Changing a Minibinder Against a Sigma-70-like Protein

The target is a Sigma-70-like protein from Roseateles toxinivorans.

Target sequence: MRDAGVFDDIASHQAIGADLHQRDLDLLTMEWQGLSTKEISQRTGMTAASVDSRFQRINSRLKCQIRKASAKRAAAQGLLKPG

Starting binder sequence: SREEALKEILRILEKIFMELAMEKLSRGEIEEKAEEVARLIGEALGLSDEGAERIASLIVRANRAKSYGEKDDLLDEFIDTVVREVKKKMRELQ

A model of the two together, with the target as the first chain:
């Protein structure tokens, strides 16, 4: 049986969610699902350039170096929709 | 490469867009400045008059938007507009 107190501490995900907007969360969800830049572009109507630019801004907000890391952090904090 | 050059140009234009989006100006002031900036971008990149007009509209809307999220969404639209216009221009030159 896992320690519920440890998961409560890990699940205090509101610490980063307040700085993210719905489009940010949608993009991070697609990244977590493993979609390529091309697939994300097709789903959103954004150009690949704007997808890349938006992820760079997301990475900065989440203090991550790459979008895989941003997606992992958001997922670990329970912010993303199940795939 | 041509794609790397476009990315570098877009990085510069993104900074200009967000500086204007955050500048505290009256509506008349931002309308005038947005028209001037859009004209310069359009001349530099060979964009259509319609493309330049859309860019000016996006700058004004971003300056008037109340939240960072709205400004971010409009920046996405700005980048998309520039990319599509540049690609259209490149096709015309072939």
């Amino acid at each position: 049986m896992r320690d519920a107190g440890v998961f409560d501490d890990i699940a205090s995900h509101q610490a980063i969610g307040a700085d993210l907007h719905q489009r940010d969360l949608d993009l991070l969800t697609m990244e977590w699902q493993g979609l390529s830049t091309k697939e994300i572009s097709q789903r959103t109507g954004m150009t690949a350039a704007s997808v890349d630019s938006r992820f760079q801004r997301i990475n900065s907000r989440l203090k991550c170096q790459i979008r895989k890391a941003s997606a992992k952090r958001a997922a670990a904090q329970g912010l993303l929709k199940p795939g | 490469s041509r794609e790397e050059a476009l990315k570098e140009i877009l990085r510069i234009l993104e900074k200009i867009f967000m500086e204007l989006a955050m500048e505290k100006l009256s509506r008349g002031e931002i309308e005038e400045k947005a028209e001037e900036v859009a004209r310069l971008i359009g001349e530099a990149l060979g964009l259509s008059d319609e493309g330049a007009e859309r860019i000016a509209s996006l700058i004004v809307r971003a300056n008037r938007a109340k939240s960072y999220g709205e400004k971010d969404d409009l920046l996405d639209e700005f980048i998309d507009t520039v990319v599509r216009e540049v690609k259209k221009k490149m096709r015309e030159l072939q």

Nothing here was measured, and every structure and effect on binding is a computed prediction.

The starting binder serves as the reference, the best design so far. The first design changes its Glu14 to Asp and Asp76 to Ala. Glu14, in helix 1, hydrogen bonds to the target's Ser53. Asp76, in helix 4, forms salt bridges with the target's Arg23, Arg54 and Arg57 and rests against Met46 and Arg54. This variant is predicted to be a far weaker binder, and it has no reliable placement on the target. Alanine cannot pair with arginines and aspartate shortens the reach toward Ser53, so either change could be responsible.

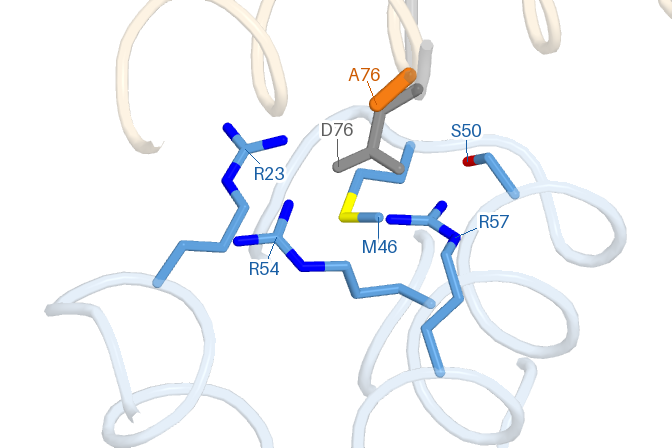
Asp76 to Ala, overlaid on the reference pose near target Arg23, Arg54 and Arg57, with the old side chain gray, the new one orange and target residues blue. In every panel, a dashed line is a polar contact in that particular model; only those that persist from model to model count as bonds in the text.

The next design changes Leu75 to Val and Asp80 to Arg, both in helix 4. Leu75 lies against the target's Arg57, while Asp80 hydrogen bonds to target Ser50 and to the side chain and backbone of Thr47. The modelled complex appears far less stable than the reference, and its geometry is uncertain. Arginine cannot accept hydrogen bonds as a carboxylate does, and valine has less reach than leucine. Both are plausible costs.

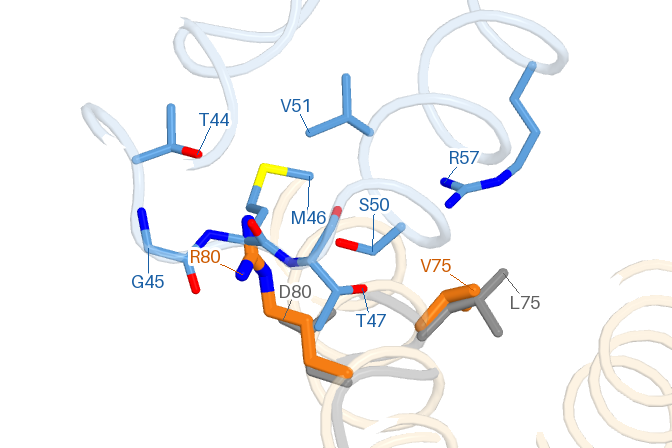
Leu75 to Val and Asp80 to Arg, overlaid on the reference pose near target Thr47, Ser50 and Arg57.

Ile55 to Val is then paired with Asp72 to Ser. Ile55, in helix 3, has no lasting target contact, whereas Asp72, in helix 4, touches the target's Arg54 and forms salt bridges with Arg57 and Arg61. The prediction is strongly detrimental, with no dependable binding arrangement. Loss of charge beside the arginines is the likelier cause, although a smaller residue at 55 might disturb the binder itself.

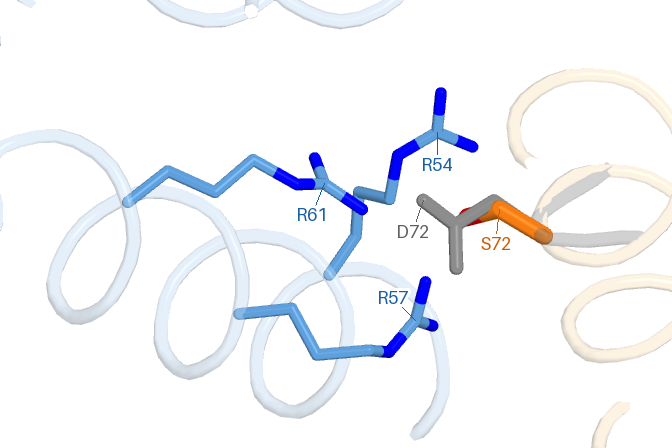
Asp72 to Ser, overlaid on the reference pose near target Arg54, Arg57 and Arg61.

Another design changes only Ile79 to Val. This helix 4 residue sits against the target's Ala49 and Ser50. The change is predicted to hurt binding, and the new contacts cannot be assigned with confidence. Valine keeps the branched shape but lacks one carbon, which suggests that the full length of isoleucine is needed to meet these small target residues.

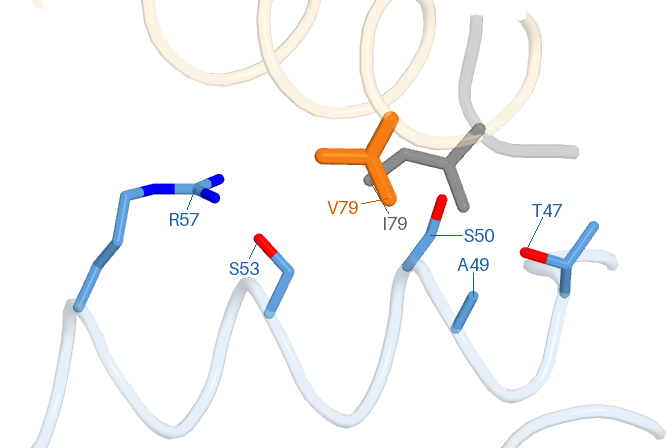
Ile79 to Val, with target Ala49 and Ser50.

Next comes Arg11 to Lys, in helix 1, where the arginine makes no persistent contact with the target. The variant is predicted to be the stronger binder and becomes the reference. Lys11 keeps the positive charge and also makes no persistent contact, while a backbone hydrogen bond from binder Gly69 to target His21 disappears. The contacts do not explain the gain.

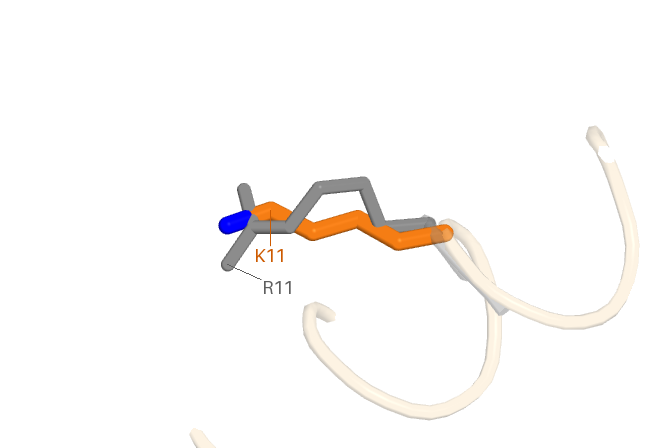
Arg11 to Lys, with no target residue near enough to draw.

With Lys11 in place, a design changes Leu10 to Ala and Asp72 to Tyr. Leu10, in helix 1, grazes the target's Ala49. Asp72 pairs with target Arg57 and Arg61 but also lies near the like charge of target Asp24. The predicted complex looks much less stable than the reference and settles into no clear arrangement. Tyrosine would relieve the repulsion, but it gives up the salt bridges and adds bulk. Trimming Leu10 may contribute too.

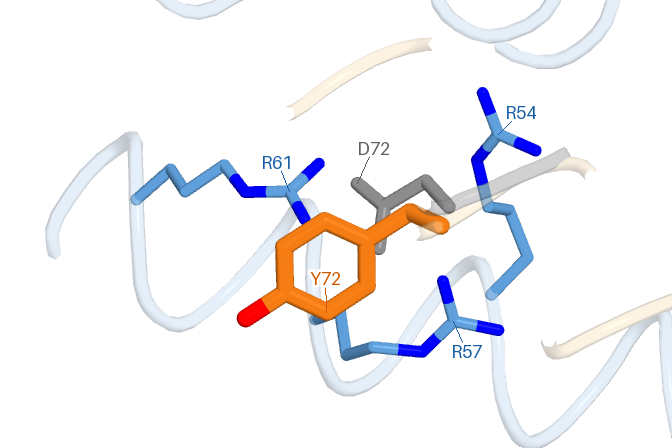
Asp72 to Tyr, overlaid on the reference pose near target Arg54, Arg57 and Arg61.

Glu14 to Asp is now made alone, at the residue that hydrogen bonds to the target's Ser53. The computed effect is highly detrimental, leaving the binder without a trustworthy position. Since the charge is unchanged, length probably matters: a carboxylate held one methylene closer to the backbone may fall short of the serine.

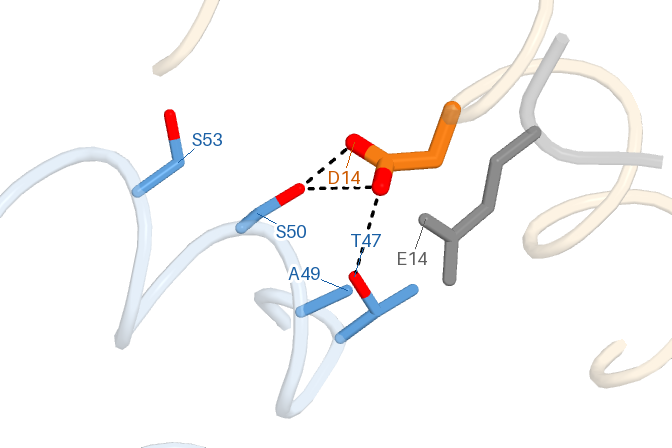
Glu14 to Asp, with target Ser53, Ala49 and Ser50.

The following design changes Leu75 to Tyr, replacing the side chain that rests on the target's Arg57. In the prediction this seems to hurt binding greatly, and no definite complex emerges. Aromatic rings can stack well on arginine, but here a large ring may crowd a target residue that also pairs with the binder's Asp72 and Asp76.

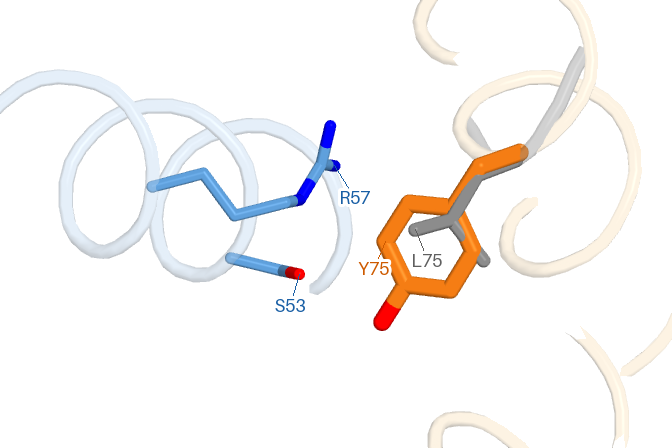
Leu75 to Tyr, overlaid on the reference pose near target Ser53 and Arg57.

Leu75 to Ile is then combined with Asp76 to Glu. Leu75 contacts the target's Arg57, and Asp76 bridges that arginine along with Arg23 and Arg54. The variant is expected to be a much weaker binder, with its placement unresolved. Both changes preserve chemical class but alter shape, since isoleucine branches nearer the backbone and glutamate extends the charge outward. A close geometric fit may be needed at one position or both.

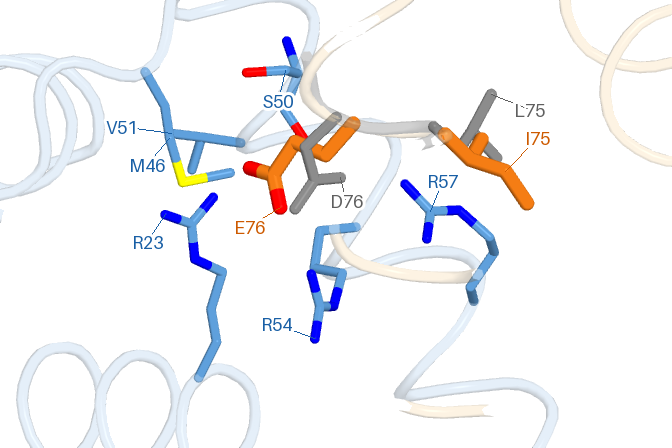
Leu75 to Ile and Asp76 to Glu, overlaid on the reference pose near target Arg23, Arg54 and Arg57.

Another design changes Glu14 to Leu, again at the binder's link to target Ser53. The modelled complex appears far less stable than the reference, and its contacts are uncertain. Leucine's side chain cannot form a hydrogen bond. Together with the aspartate result, this suggests that position 14 needs both a polar tip and enough length to deliver it.

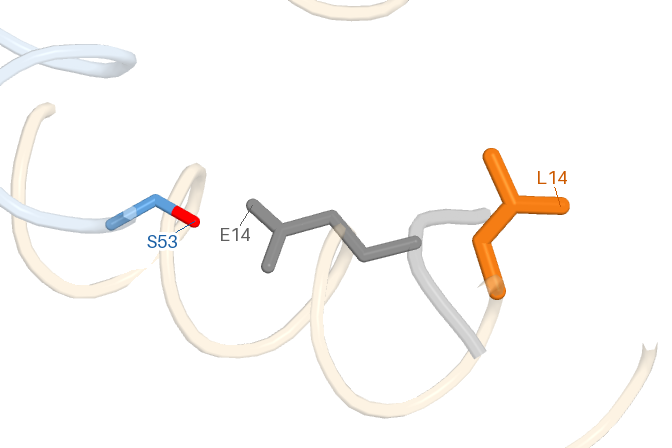
Glu14 to Leu, overlaid on the reference pose near target Ser53.

Leu10 to Thr is next paired with Asp72 to Tyr. Leu10 only brushes the target's Ala49, while Asp72 holds target Arg57 and Arg61 close to Asp24. The predicted effect is severely detrimental, with no convincing arrangement of the chains. All three designs that remove the charge at 72 fare badly, which points to its salt bridges. Each carries a second change, however, so the evidence is indirect.

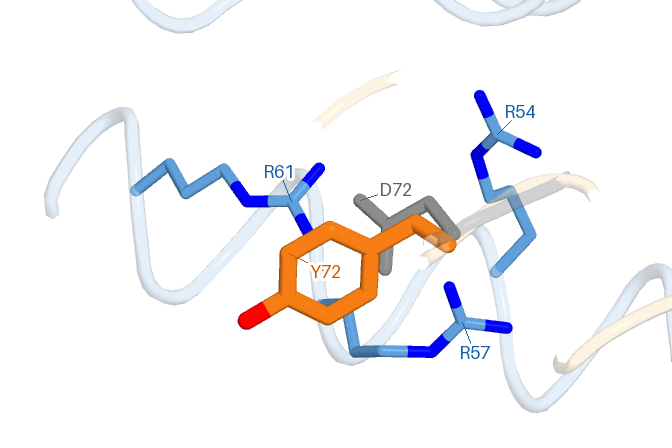
Asp72 to Tyr, overlaid on the reference pose beside target Arg54, Arg57 and Arg61.

A further design changes Asp76 to Pro, at the residue that engages the target's Arg23, Arg54 and Arg57. This is predicted to hurt binding badly, and the binder cannot be positioned reliably. Proline removes the charge, and because it lacks a backbone amide hydrogen it may also distort helix 4.

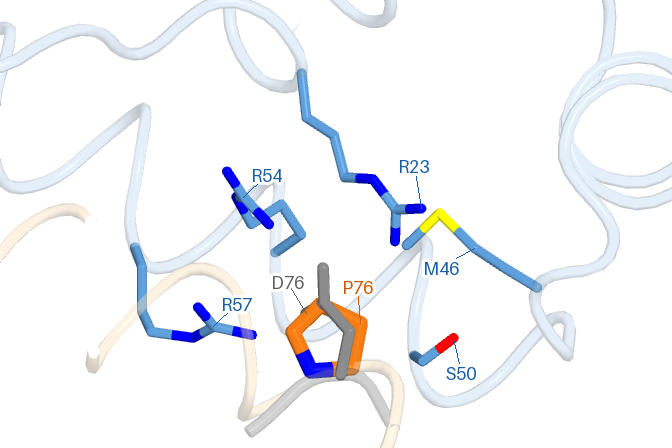
Asp76 to Pro, overlaid on the reference pose near target Arg23, Arg54 and Arg57.

Asp76 to Met changes the same residue, which touches the target's Met46 as well as the three arginines. The variant is modelled as a far weaker binder, again without a well-defined complex. Methionine suits a helix and could in principle pack against Met46, so backbone distortion is an unlikely general explanation at this position. Counting the paired changes to alanine and glutamate, the results suggest a need for a short, negatively charged side chain.

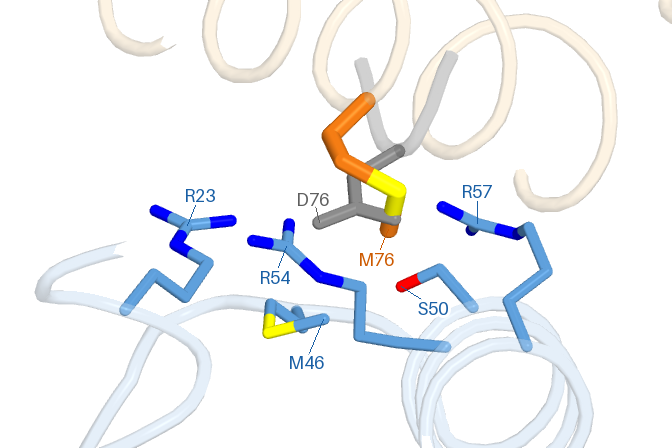
Asp76 to Met, overlaid on the reference pose near target Met46, Arg23, Arg54 and Arg57.

The next design changes Leu13 to Tyr in helix 1 and Val82 to Ile in helix 4. Neither original residue keeps a contact with the target. The predicted complex appears more stable than the reference, and both changes are carried forward. The new residues also stay off the target, but binder Asp72 now packs against target Arg54 and forms a salt bridge with it. The larger side chains may adjust how the binder's helices sit, although neither can be credited separately.

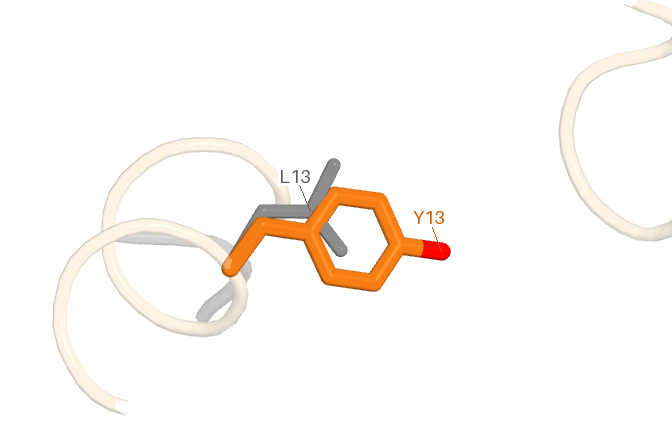
Leu13 to Tyr, with no target residue within drawing range.

On this new reference, Ile79 to Thr is combined with Arg84 to Phe. Ile79 covers the target's Ala49 and Ser50. Arg84, also in helix 4, hydrogen bonds to the backbone of target Gly45 and leans on Thr47. The computed result is strongly detrimental, and the mode of binding is unclear. Threonine is shorter than isoleucine, as valine is, and more polar, while phenylalanine cannot donate the hydrogen bond. Either loss could matter.

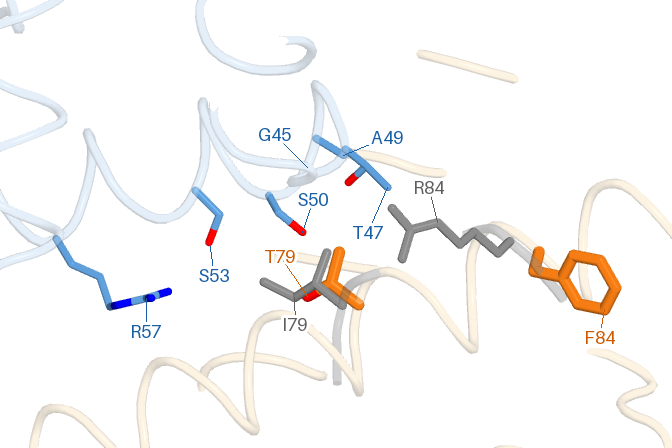
Ile79 to Thr and Arg84 to Phe, near target Gly45, Thr47, Ala49 and Ser50.

Another design changes Glu8 to Arg in helix 1 and Glu35 to Arg in helix 2. Neither glutamate has a sustained target contact. The pair is predicted to help binding, and this design becomes the reference. Neither arginine engages the target, so the contacts offer no explanation. The charge reversals might alter interactions within the binder, but their separate effects are unknown.

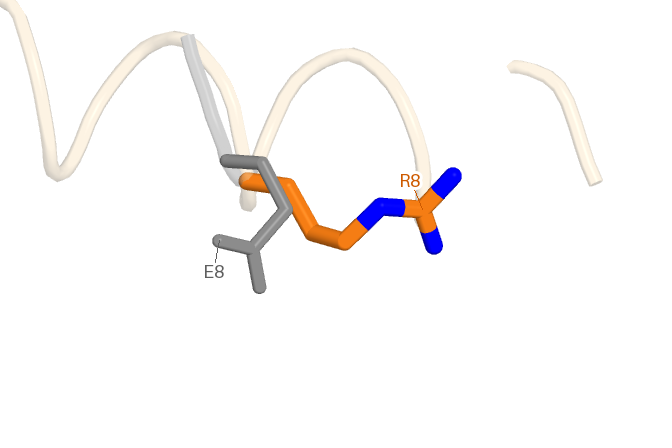
Glu8 to Arg, with no target residue close enough to show.

Leu10 to Ile is then paired with Lys11 to Asn, both in helix 1. In this reference Leu10 has no regular target contact, and Lys11 just reaches the target's Gln56. The variant is predicted to be a far weaker binder and is set aside. Ile10 lightly touches target Ala49, while Asn11 has no steady contact. Such small differences hardly account for the drop. Both new residues favor helices less than those they replace, which might unsettle helix 1.

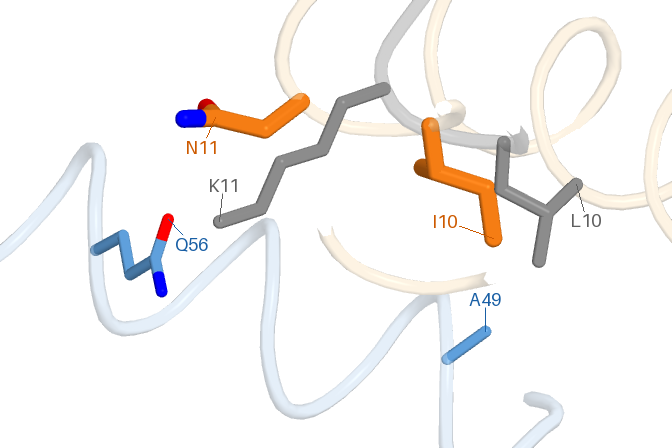
Leu10 to Ile and Lys11 to Asn, with target Ala49 and Gln56.

The best design overall therefore carries Glu8 to Arg, Arg11 to Lys, Leu13 to Tyr, Glu35 to Arg and Val82 to Ile. It is predicted to bind far better than the starting binder, with a confidently modelled interface.

Final binder sequence: SREEALKRILKIYEKIFMELAMEKLSRGEIEEKAREVARLIGEALGLSDEGAERIASLIVRANRAKSYGEKDDLLDEFIDTIVREVKKKMRELQ

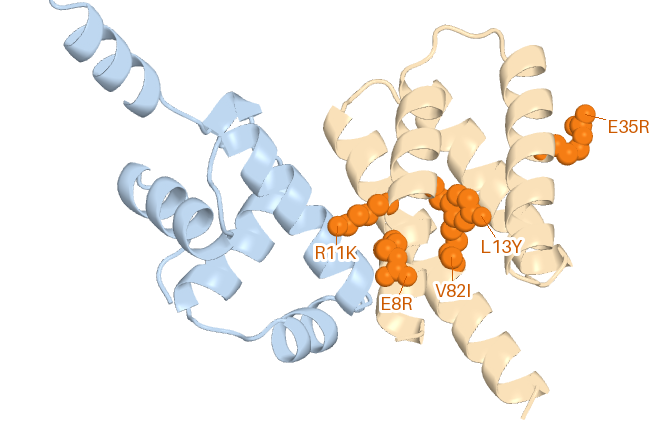
The final complex, with the target pale blue, the binder pale orange and side chains that differ from the start as orange spheres.

The predictions favor a binder whose helix 4 presents short acidic side chains to the target's arginines. Asp76 is central, pairing with Arg23, Arg54 and Arg57. Binder Asp72 pairs with Arg54, Arg57 and Arg61 despite the nearby target Asp24, and binder Asp73, never varied, adds a bridge to Arg54. Closely fitted aliphatic residues accompany these charges, with Leu75 on target Arg57 and Ile79 on target Ala49 and Ser50.

Farther along the helix, the models retain a hydrogen bond acceptor, Asp80, for target Thr47 and Ser50, a nonpolar Val83 against Thr47, and a donor, Arg84, for the backbone of target Gly45. None of these three is tested alone. From helix 1, the favored residue is the long, polar Glu14, which reaches target Ser53.

The predictions argue against removing the interface charges, shortening Glu14 or Ile79, and placing a bulky ring at 75, and they call for caution with even conservative changes at these sites or at Leu10. The predicted gains all come from positions with little or no target contact, while the residues that carry the interface stay as they are.